# Side-chain swaps in a minibinder against a bacterial ester cyclase

Let's begin with a methionine. It sits between nearby prolines on a loop of our target, a bacterial ester cyclase, and offers a partner a long, flexible, nonpolar side chain. The rest of the site is mostly loops and helices, and facing it is a 90-residue minibinder.

Here is the target: MSAENKEVVRRFNIEVIQNGNEAIFHALIAPDFVNHSAPAGMPNGPESMWNTFQNILRPALSNLRVAIHDQIAEEDKVTTRKTISGVHTGTLLGIPATGREIAISVIDIVRVQNGKYAEHWGLNTLSNVLAALSKT

And here is the starting binder: SLSGLSEEEKQRRVERIERRIEERLKRFSKKKARKFRKLIRKARKMENPQVKLAFFQFINQLAERIANGDDDDDVFADLFAAFSLLDDDD

Folding the sequences together gives this model.
């Protein structure tokens, strides 16, 4: 169960986040999934999570890669420490392309239920990356 | 270019962009304008002035897309996704 839950999270990170596989996204995400990282009062379901990767990150980064550094699983939760990296070749949240390599550090927790993402909590360093890109 | 601007200059640009956005919002429906104002309030709370300025420019670009006839749902989906990536300071 813990190993199976880690594999669900690994597949999501590689197939969905890194590679943009929409079919795998729909296979691995629960219809009632909730992303608790979304601000209160804003959409926080599967579509919002998909749009984060597909509409915000992927168009801004060439050679988008996910490197998983640690995974710790207990009961129905998986904690992942990872880096999302790429080359800043498109507009990222109002910042025009710089051509620089960037790396976003992430620690998140996913609750896995019936082999699918049910809930997500995360912290990341995107604001620091944007600040660094803006100093050139 | 945003590089090299003093914090005062960044704040003045933020204020100008906010005014531009508000002028566009006057032409939107009340429901649509409320959505943008909620997002503007959240953007004002950003602590890093360079990130705040960039994000207000982003909001302005999205308001312009709606004014030019882009699908509202697509534009708001992009805005909400962007806010989900930027960590809550709380």
């Amino acid at each position: 169960m813990s190993a199976e839950n880690k594999e669900v999270v690994r597949r999501f990170n590689i197939e969905v986040i890194q590679n943009g596989n929409e079919a795998i996204f729909h296979a691995l995400i629960a219809p009632d999934f909730v992303n608790h990282s979304a601000p209160a009062g804003m959409p926080n379901g599967p579509e919002s999570m998909w749009n984060t990767f597909q509409n915000i990150l992927r168009p801004a980064l060439s050679n988008l890669r996910v490197a998983i550094h640690d995974q710790i699983a207990e009961e129905d939760k998986v904690t992942t420490r990872k880096t999302i990296s790429g080359v800043h070749t498109g507009t990222l949240l109002g910042i025009p392309a710089t051509g620089r390599e960037i790396a976003i550090s992430v620690i998140d927790i996913v609750r896995v239920q019936n082999g699918k993402y049910a809930e997500h909590w995360g912290l990341n360093t995107l604001s620091n990356v944007l600040a660094a890109l803006s100093k050139t | 270019s945003l590089s090299g601007l003093s914090e005062e200059e960044k704040q003045r640009r933020v204020e100008r962009i906010e005014r531009r956005i508000e002028e566009r919002l006057k032409r939107f429906s009340k429901k649509k304008a409320r959505k943008f104002r909620k997002l503007i309030r959240k953007a004002r709370k950003m602590e890093n002035p360079q990130v705040k300025l960039a994000f207000f420019q982003f909001i302005n670009q999205l308001a312009e897309r709606i004014a030019n006839g882009d699908d509202d749902d697509d534009v708001f989906a992009d805005l909400f996704a962007a806010f989900s990536l930027l960590d809550d300071d709380d």

Every structure and outcome we discuss is a computational prediction, not a measurement.

Our methionine is Met42, and its loop meets binder helices 2 and 4. Helix 4 also lies along the target helix bearing Thr52, Asn55 and Ile56, while binder helix 3 covers the target's Leu93 loop and the helix around Ala131.

1. We start with Ala77Tyr in helix 4, where the alanine just grazes target Asn51. Predicted affinity declines from that of the starting design. The variant cannot be placed reliably on the target, so we can only infer that the ring is too bulky here.

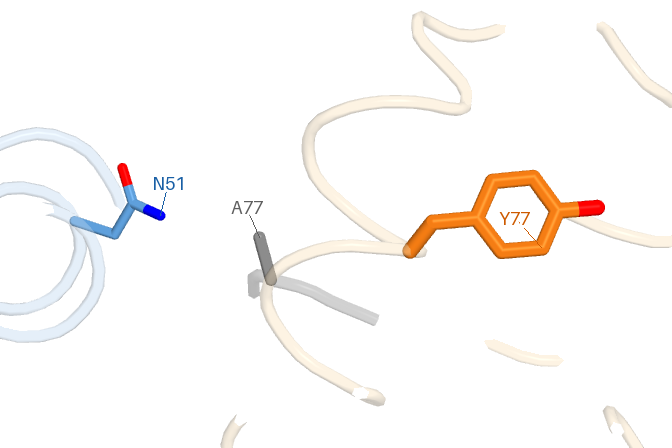
Ala77Tyr is laid onto the earlier design's pose beside target Asn51, with the old side chain gray, the new one orange and target residues blue. The close-ups each come from a single predicted structure, whose polar contacts are dashed; the description keeps to bonds found in a majority of the models.

2. Ala54Arg changes a helix 3 alanine that rests against target Ile95. This variant's modelled binding is weaker than that of the best design so far. No dependable arrangement emerges, but a long, charged side chain seems a poor match for a close nonpolar contact.

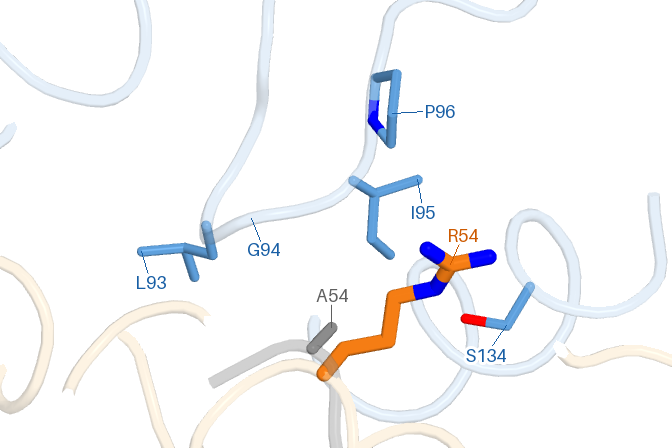
Ala54Arg is shown with target Leu93, Gly94, Ile95, Pro96 and Ser134.

3. Back in helix 4, Ser84Tyr replaces a serine lying against target Ala38. The swap is predicted to hurt binding. Where the binder now sits is uncertain; plausibly, the space beside that loop cannot hold an aromatic ring.

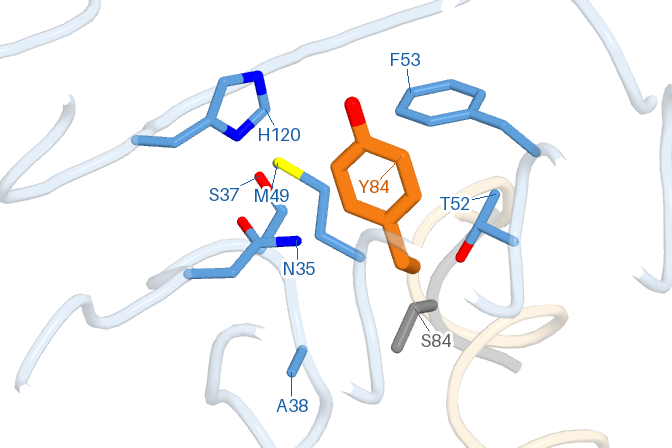
Ser84Tyr appears among target residues including Asn35, Ser37, Ala38 and Thr52.

4. Gln50Ser shortens a helix 3 residue that leans on target Ser134. Computed affinity improves, and we carry the swap forward. The serine touches that same residue, so contacts alone don't explain the gain. Perhaps a shorter side chain gives up less freedom of motion on binding.

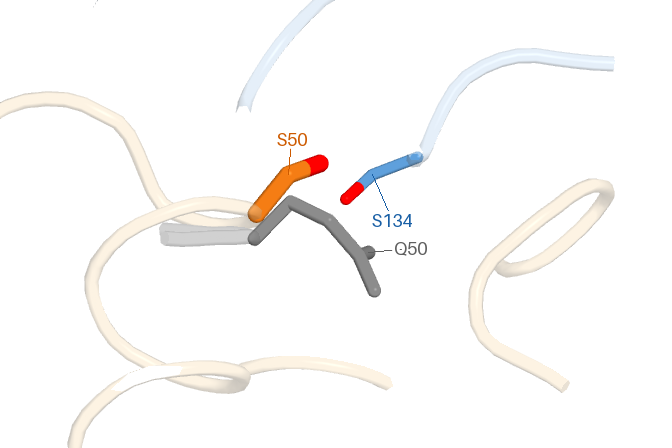
Gln50Ser is shown beside target Ser134.

5. Ser3Lys lies in the binder's opening loop, where the serine contacts target Thr136. Expected binding is on par with the best design so far, and we keep serine. Lysine also contacts Thr136, and its charge apparently finds no useful partner.

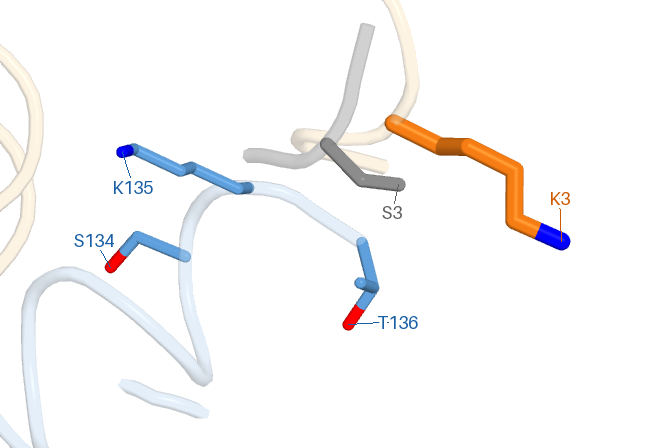
Ser3Lys is shown with target Ser134, Lys135 and Thr136.

6. Now consider Leu85Gln in helix 4. The leucine nestles among target Thr52, Ile56, Leu57 and Leu126, and its backbone hydrogen-bonds to target Asn124. In the prediction, this swap hurts binding. The variant has no trustworthy placement, but a polar amide would probably shed water in this greasy pocket and get little in return.

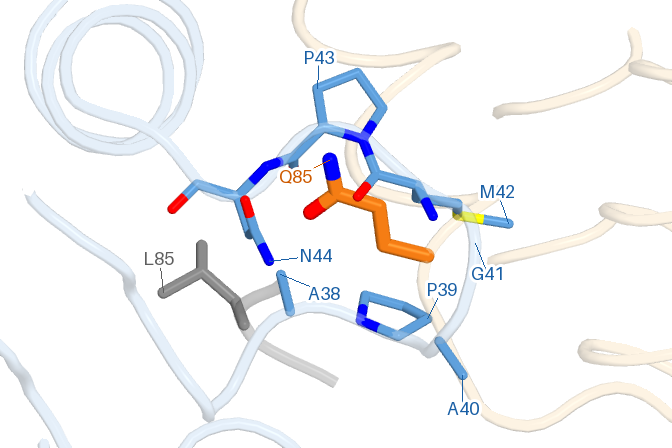
Leu85Gln is laid onto the earlier design's pose, with target residues Ala38 through Asn44 drawn.

7. Phe58Ser removes a helix 3 ring that lies against target Leu93. Predicted affinity falls far below that of the best design so far. We get no reliable view of the new contacts, though a small hydroxyl-bearing residue is unlikely to cover that leucine as the ring does.

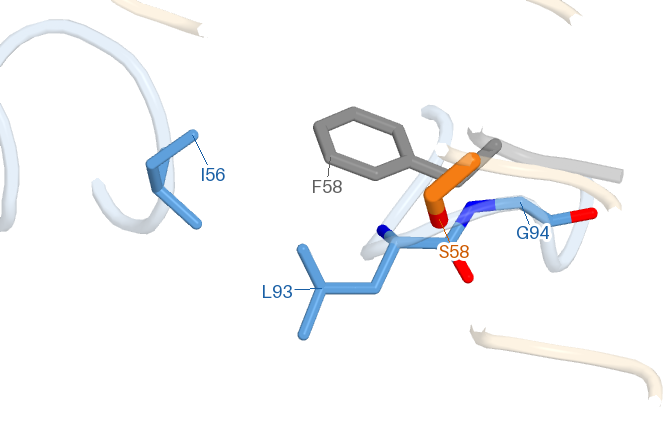
Phe58Ser is laid onto the earlier design's pose, with target Ile56, Leu93 and Gly94.

8. Asn48Trp changes a binder loop residue that touches target Ala131. This variant's modelled binding is far weaker. Its position on the target is unresolved. Tryptophan may crowd the target helix, or the loop may need asparagine to hold its shape.

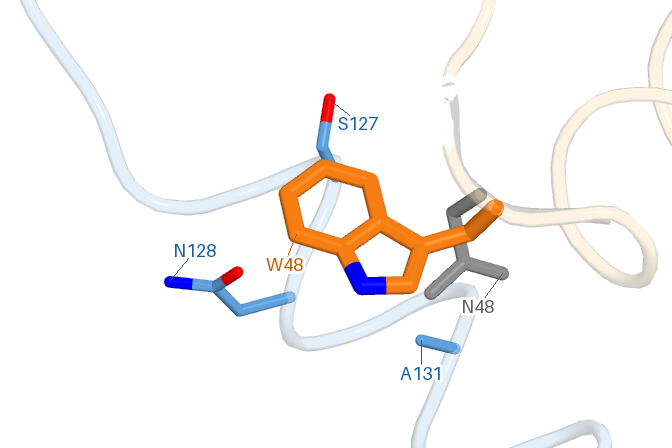
Asn48Trp is laid onto the earlier design's pose, with target Ser127, Asn128 and Ala131.

9. Asp78Ile, in helix 4, replaces an aspartate that hydrogen-bonds to target Asn55. The swap is predicted to help binding greatly, and it joins Gln50Ser in the best design so far. Isoleucine only brushes target Asn55 and Ile56, while binder Ser3 gains a contact with target Lys135. Such light contacts hardly explain so large a gain. Possibly, stripping water from the aspartate costs more than its hydrogen bond repays.

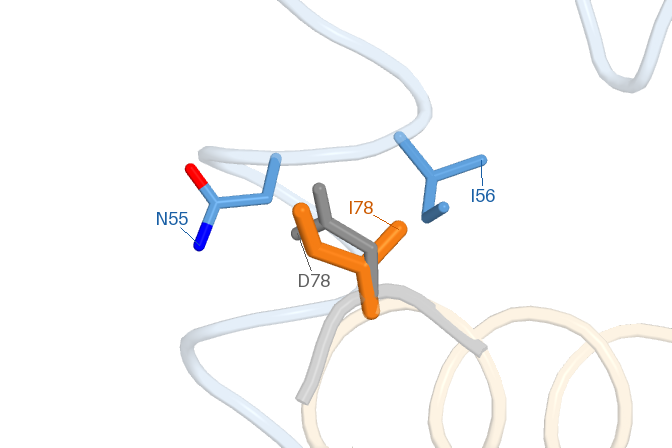
Asp78Ile is shown with target Asn55 and Ile56.

10. Lys35Gln takes us to helix 2, where the lysine has no lasting contact with the target. Computed affinity improves, so we keep this swap too. Glutamine settles against target Met42. Nearby, binder Lys38 gains a contact with Met42 and a hydrogen bond to the backbone of target Ala40, and binder Leu39 meets target Pro39, though binder Ser3 lets go of target Lys135. A neutral side chain may let the helix sit more closely against this largely nonpolar loop.

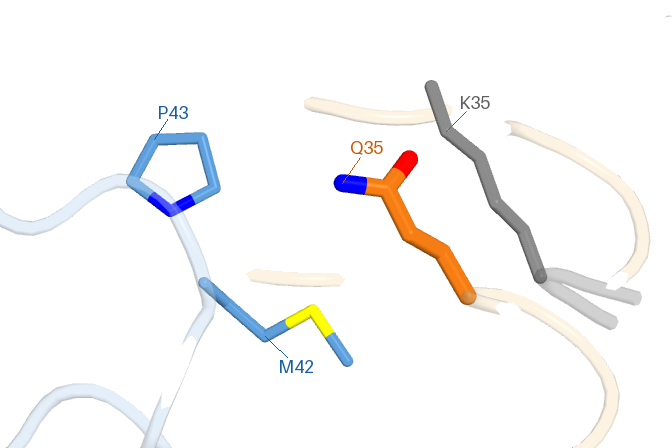
Lys35Gln is shown with target Met42 and Pro43.

11. Ala54Ser revisits the helix 3 alanine, now resting on target Gly94 and Ile95. Expected binding is weaker than that of the best design so far. Serine keeps Gly94 but loses Ile95, and binder Lys38 loses its hydrogen bond to target Ala40. Together with the arginine variant, this suggests a position that wants something both small and nonpolar.

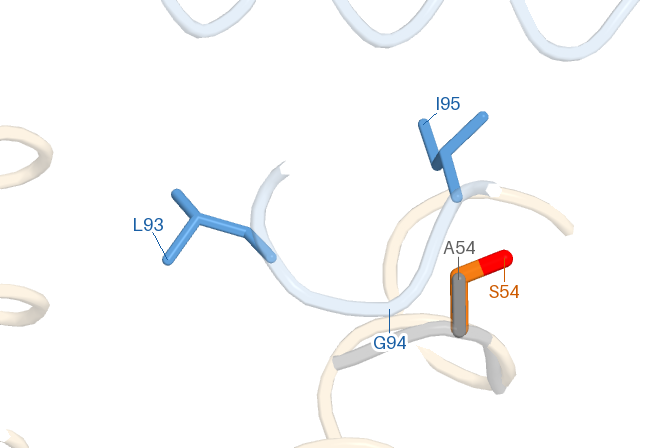
Ala54Ser is shown with target Leu93, Gly94 and Ile95.

12. Arg44Lys exchanges a helix 2 arginine that makes no consistent target contact. The swap neither helps nor hurts predicted binding, and arginine stays. Lysine likewise finds no steady partner, and it preserves the charge, which probably explains the tie.

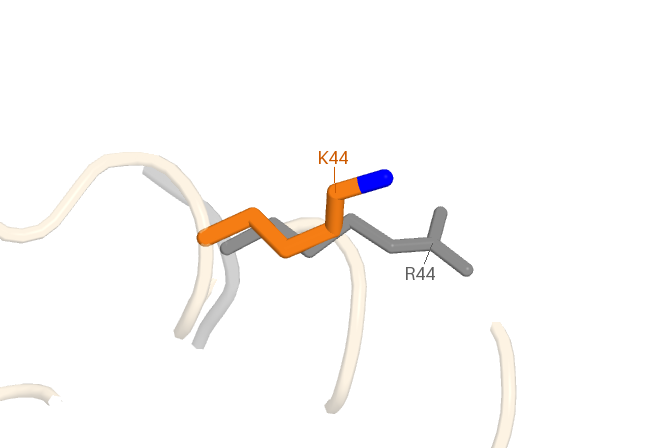
Arg44Lys is shown with no target residue close enough to draw.

13. With Ser84Ala we return to the helix 4 serine, which now skims target Asn35, Ser37, Ala38, Pro39, Ser48 and Thr52. Computed affinity is essentially unchanged, so we retain serine. Alanine sits against Ser37 and Ala38, while binder Leu85 loses touch with target Ile56. Recalling the tyrosine, we can infer that smallness matters more here than the hydroxyl.

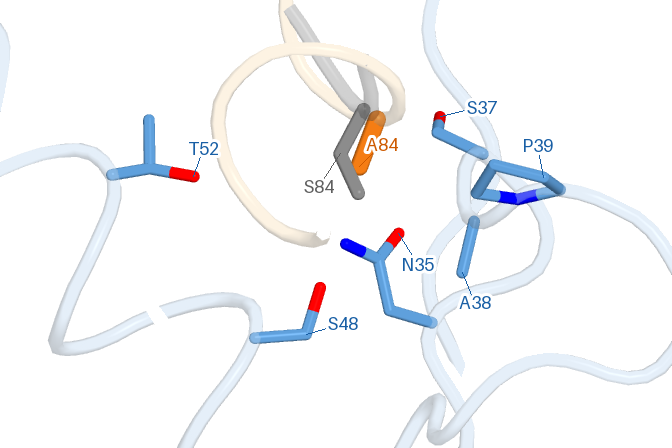
Ser84Ala is shown with target Asn35, Ser37, Ala38, Pro39, Ser48 and Thr52.

14. Phe80Tyr adds a hydroxyl to a helix 4 ring lying on target Met42 and Pro43. Modelled binding is weaker than that of the best design so far. Tyrosine keeps those partners, but binder Leu39 loses target Pro39. The hydroxyl may be awkward to accommodate, disturbing how helices 2 and 4 share the loop.

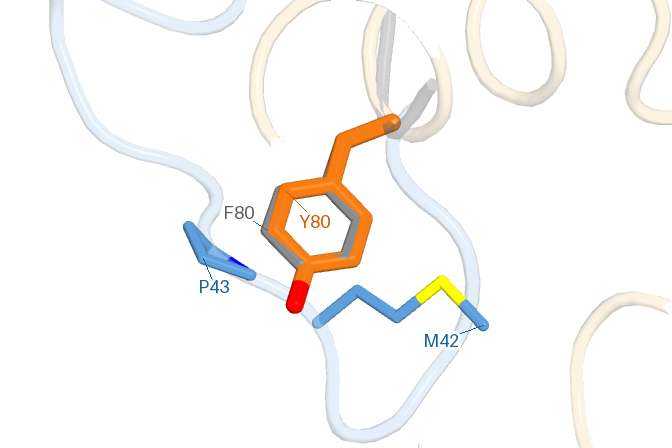
Phe80Tyr is shown with target Met42 and Pro43.

15. Ser6Thr alters a binder loop serine with no stable partner on the target. The swap makes no real difference to predicted binding, and we leave it behind. Threonine has no stable partner either, so its extra methyl group presumably goes unused.

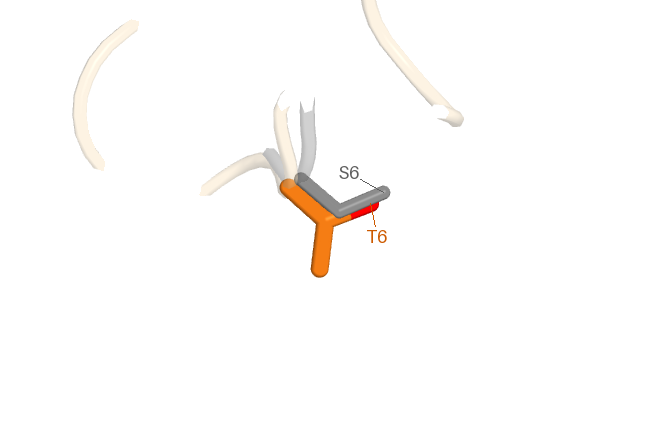
Ser6Thr is shown with no target residue near enough to include.

16. Asn48Glu replaces the binder loop asparagine, now in faint contact with target Ala131 and Ser134. Computed affinity declines sharply. Glutamate rests on Ala131, and binder Ser84 even gains a hydrogen bond to target Ser48, so the contacts don't account for the loss. Since tryptophan also fares badly, asparagine may be supporting the local shape just before helix 3.

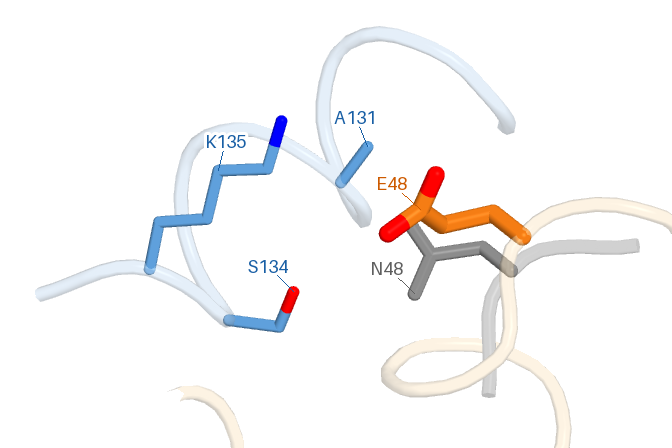
Asn48Glu is shown with target Ala131, Ser134 and Lys135.

17. Lys38Arg changes the helix 2 lysine that touches target Met42 and hydrogen-bonds to the backbone of target Ala40. Expected binding is on par with the best design so far, which keeps its lysine. Arginine reproduces these interactions, suggesting that either long, positive hydrogen-bond donor will serve.

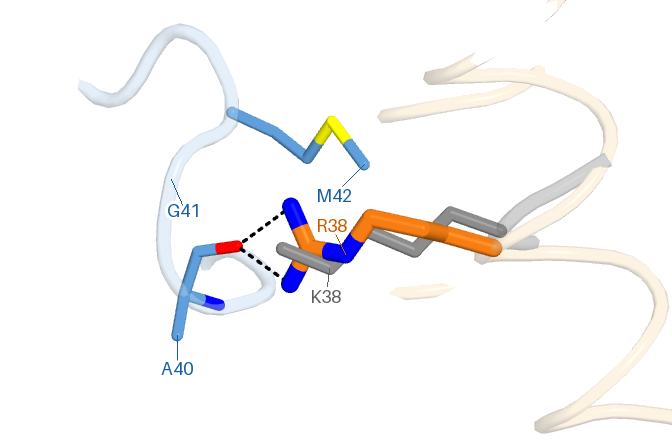
Lys38Arg is shown with target Ala40, Gly41 and Met42.

18. Gln57Val replaces a helix 3 glutamine that just reaches target Gly94. The swap is predicted to hurt binding. Valine makes no persistent target contact, and binder Leu39 loses target Pro39. Valine branches close to the backbone and suits helices less well than glutamine, so it may subtly shift the binder's shape.

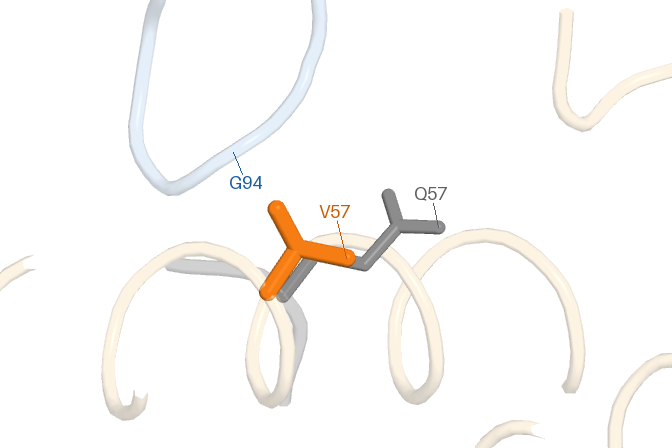
Gln57Val is shown beside target Gly94.

The best design overall is therefore variant 10, which carries Gln50Ser, Asp78Ile and Lys35Gln. Its predicted binding is far better than the starting design's, and its interface is modelled with confidence.

Here is its sequence: SLSGLSEEEKQRRVERIERRIEERLKRFSKKKARQFRKLIRKARKMENPSVKLAFFQFINQLAERIANGDDDDDVFAILFAAFSLLDDDD

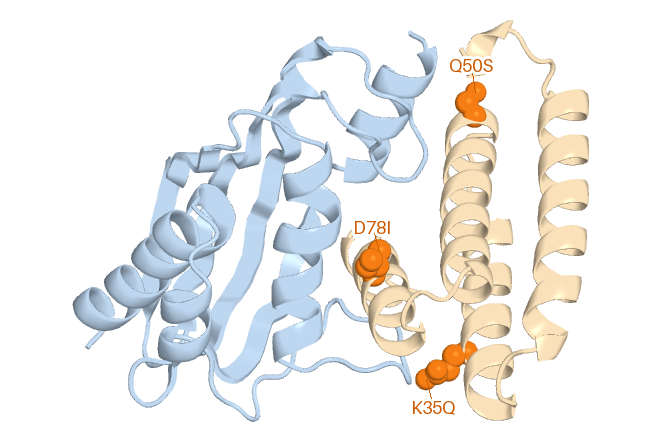
The whole final complex has the target in pale blue and the binder in pale orange, with side chains that differ from the start as orange spheres.

So what does this target want? The predictions favor a largely nonpolar face. On the binder, that means Leu85 in the pocket around target Leu57 and Leu126, Phe58 over target Leu93, Phe80 on target Met42 and Pro43, and a small Ala54 against target Gly94 and Ile95. Binder Val51, Phe55, Ala81, Phe83 and Leu86 extend that face, as does Leu39, although no swap tests them.

Around this core, the predictions favor isoleucine over aspartate at binder position 78, neutral glutamine over lysine at 35, serine over glutamine at 50, and the original asparagine at 48. They accept lysine or arginine at 38, and serine or alanine at 84. They argue against bulk at 54, 77 and 84, against added polarity at 54, 58, 80 and 85, and against valine in place of glutamine at 57.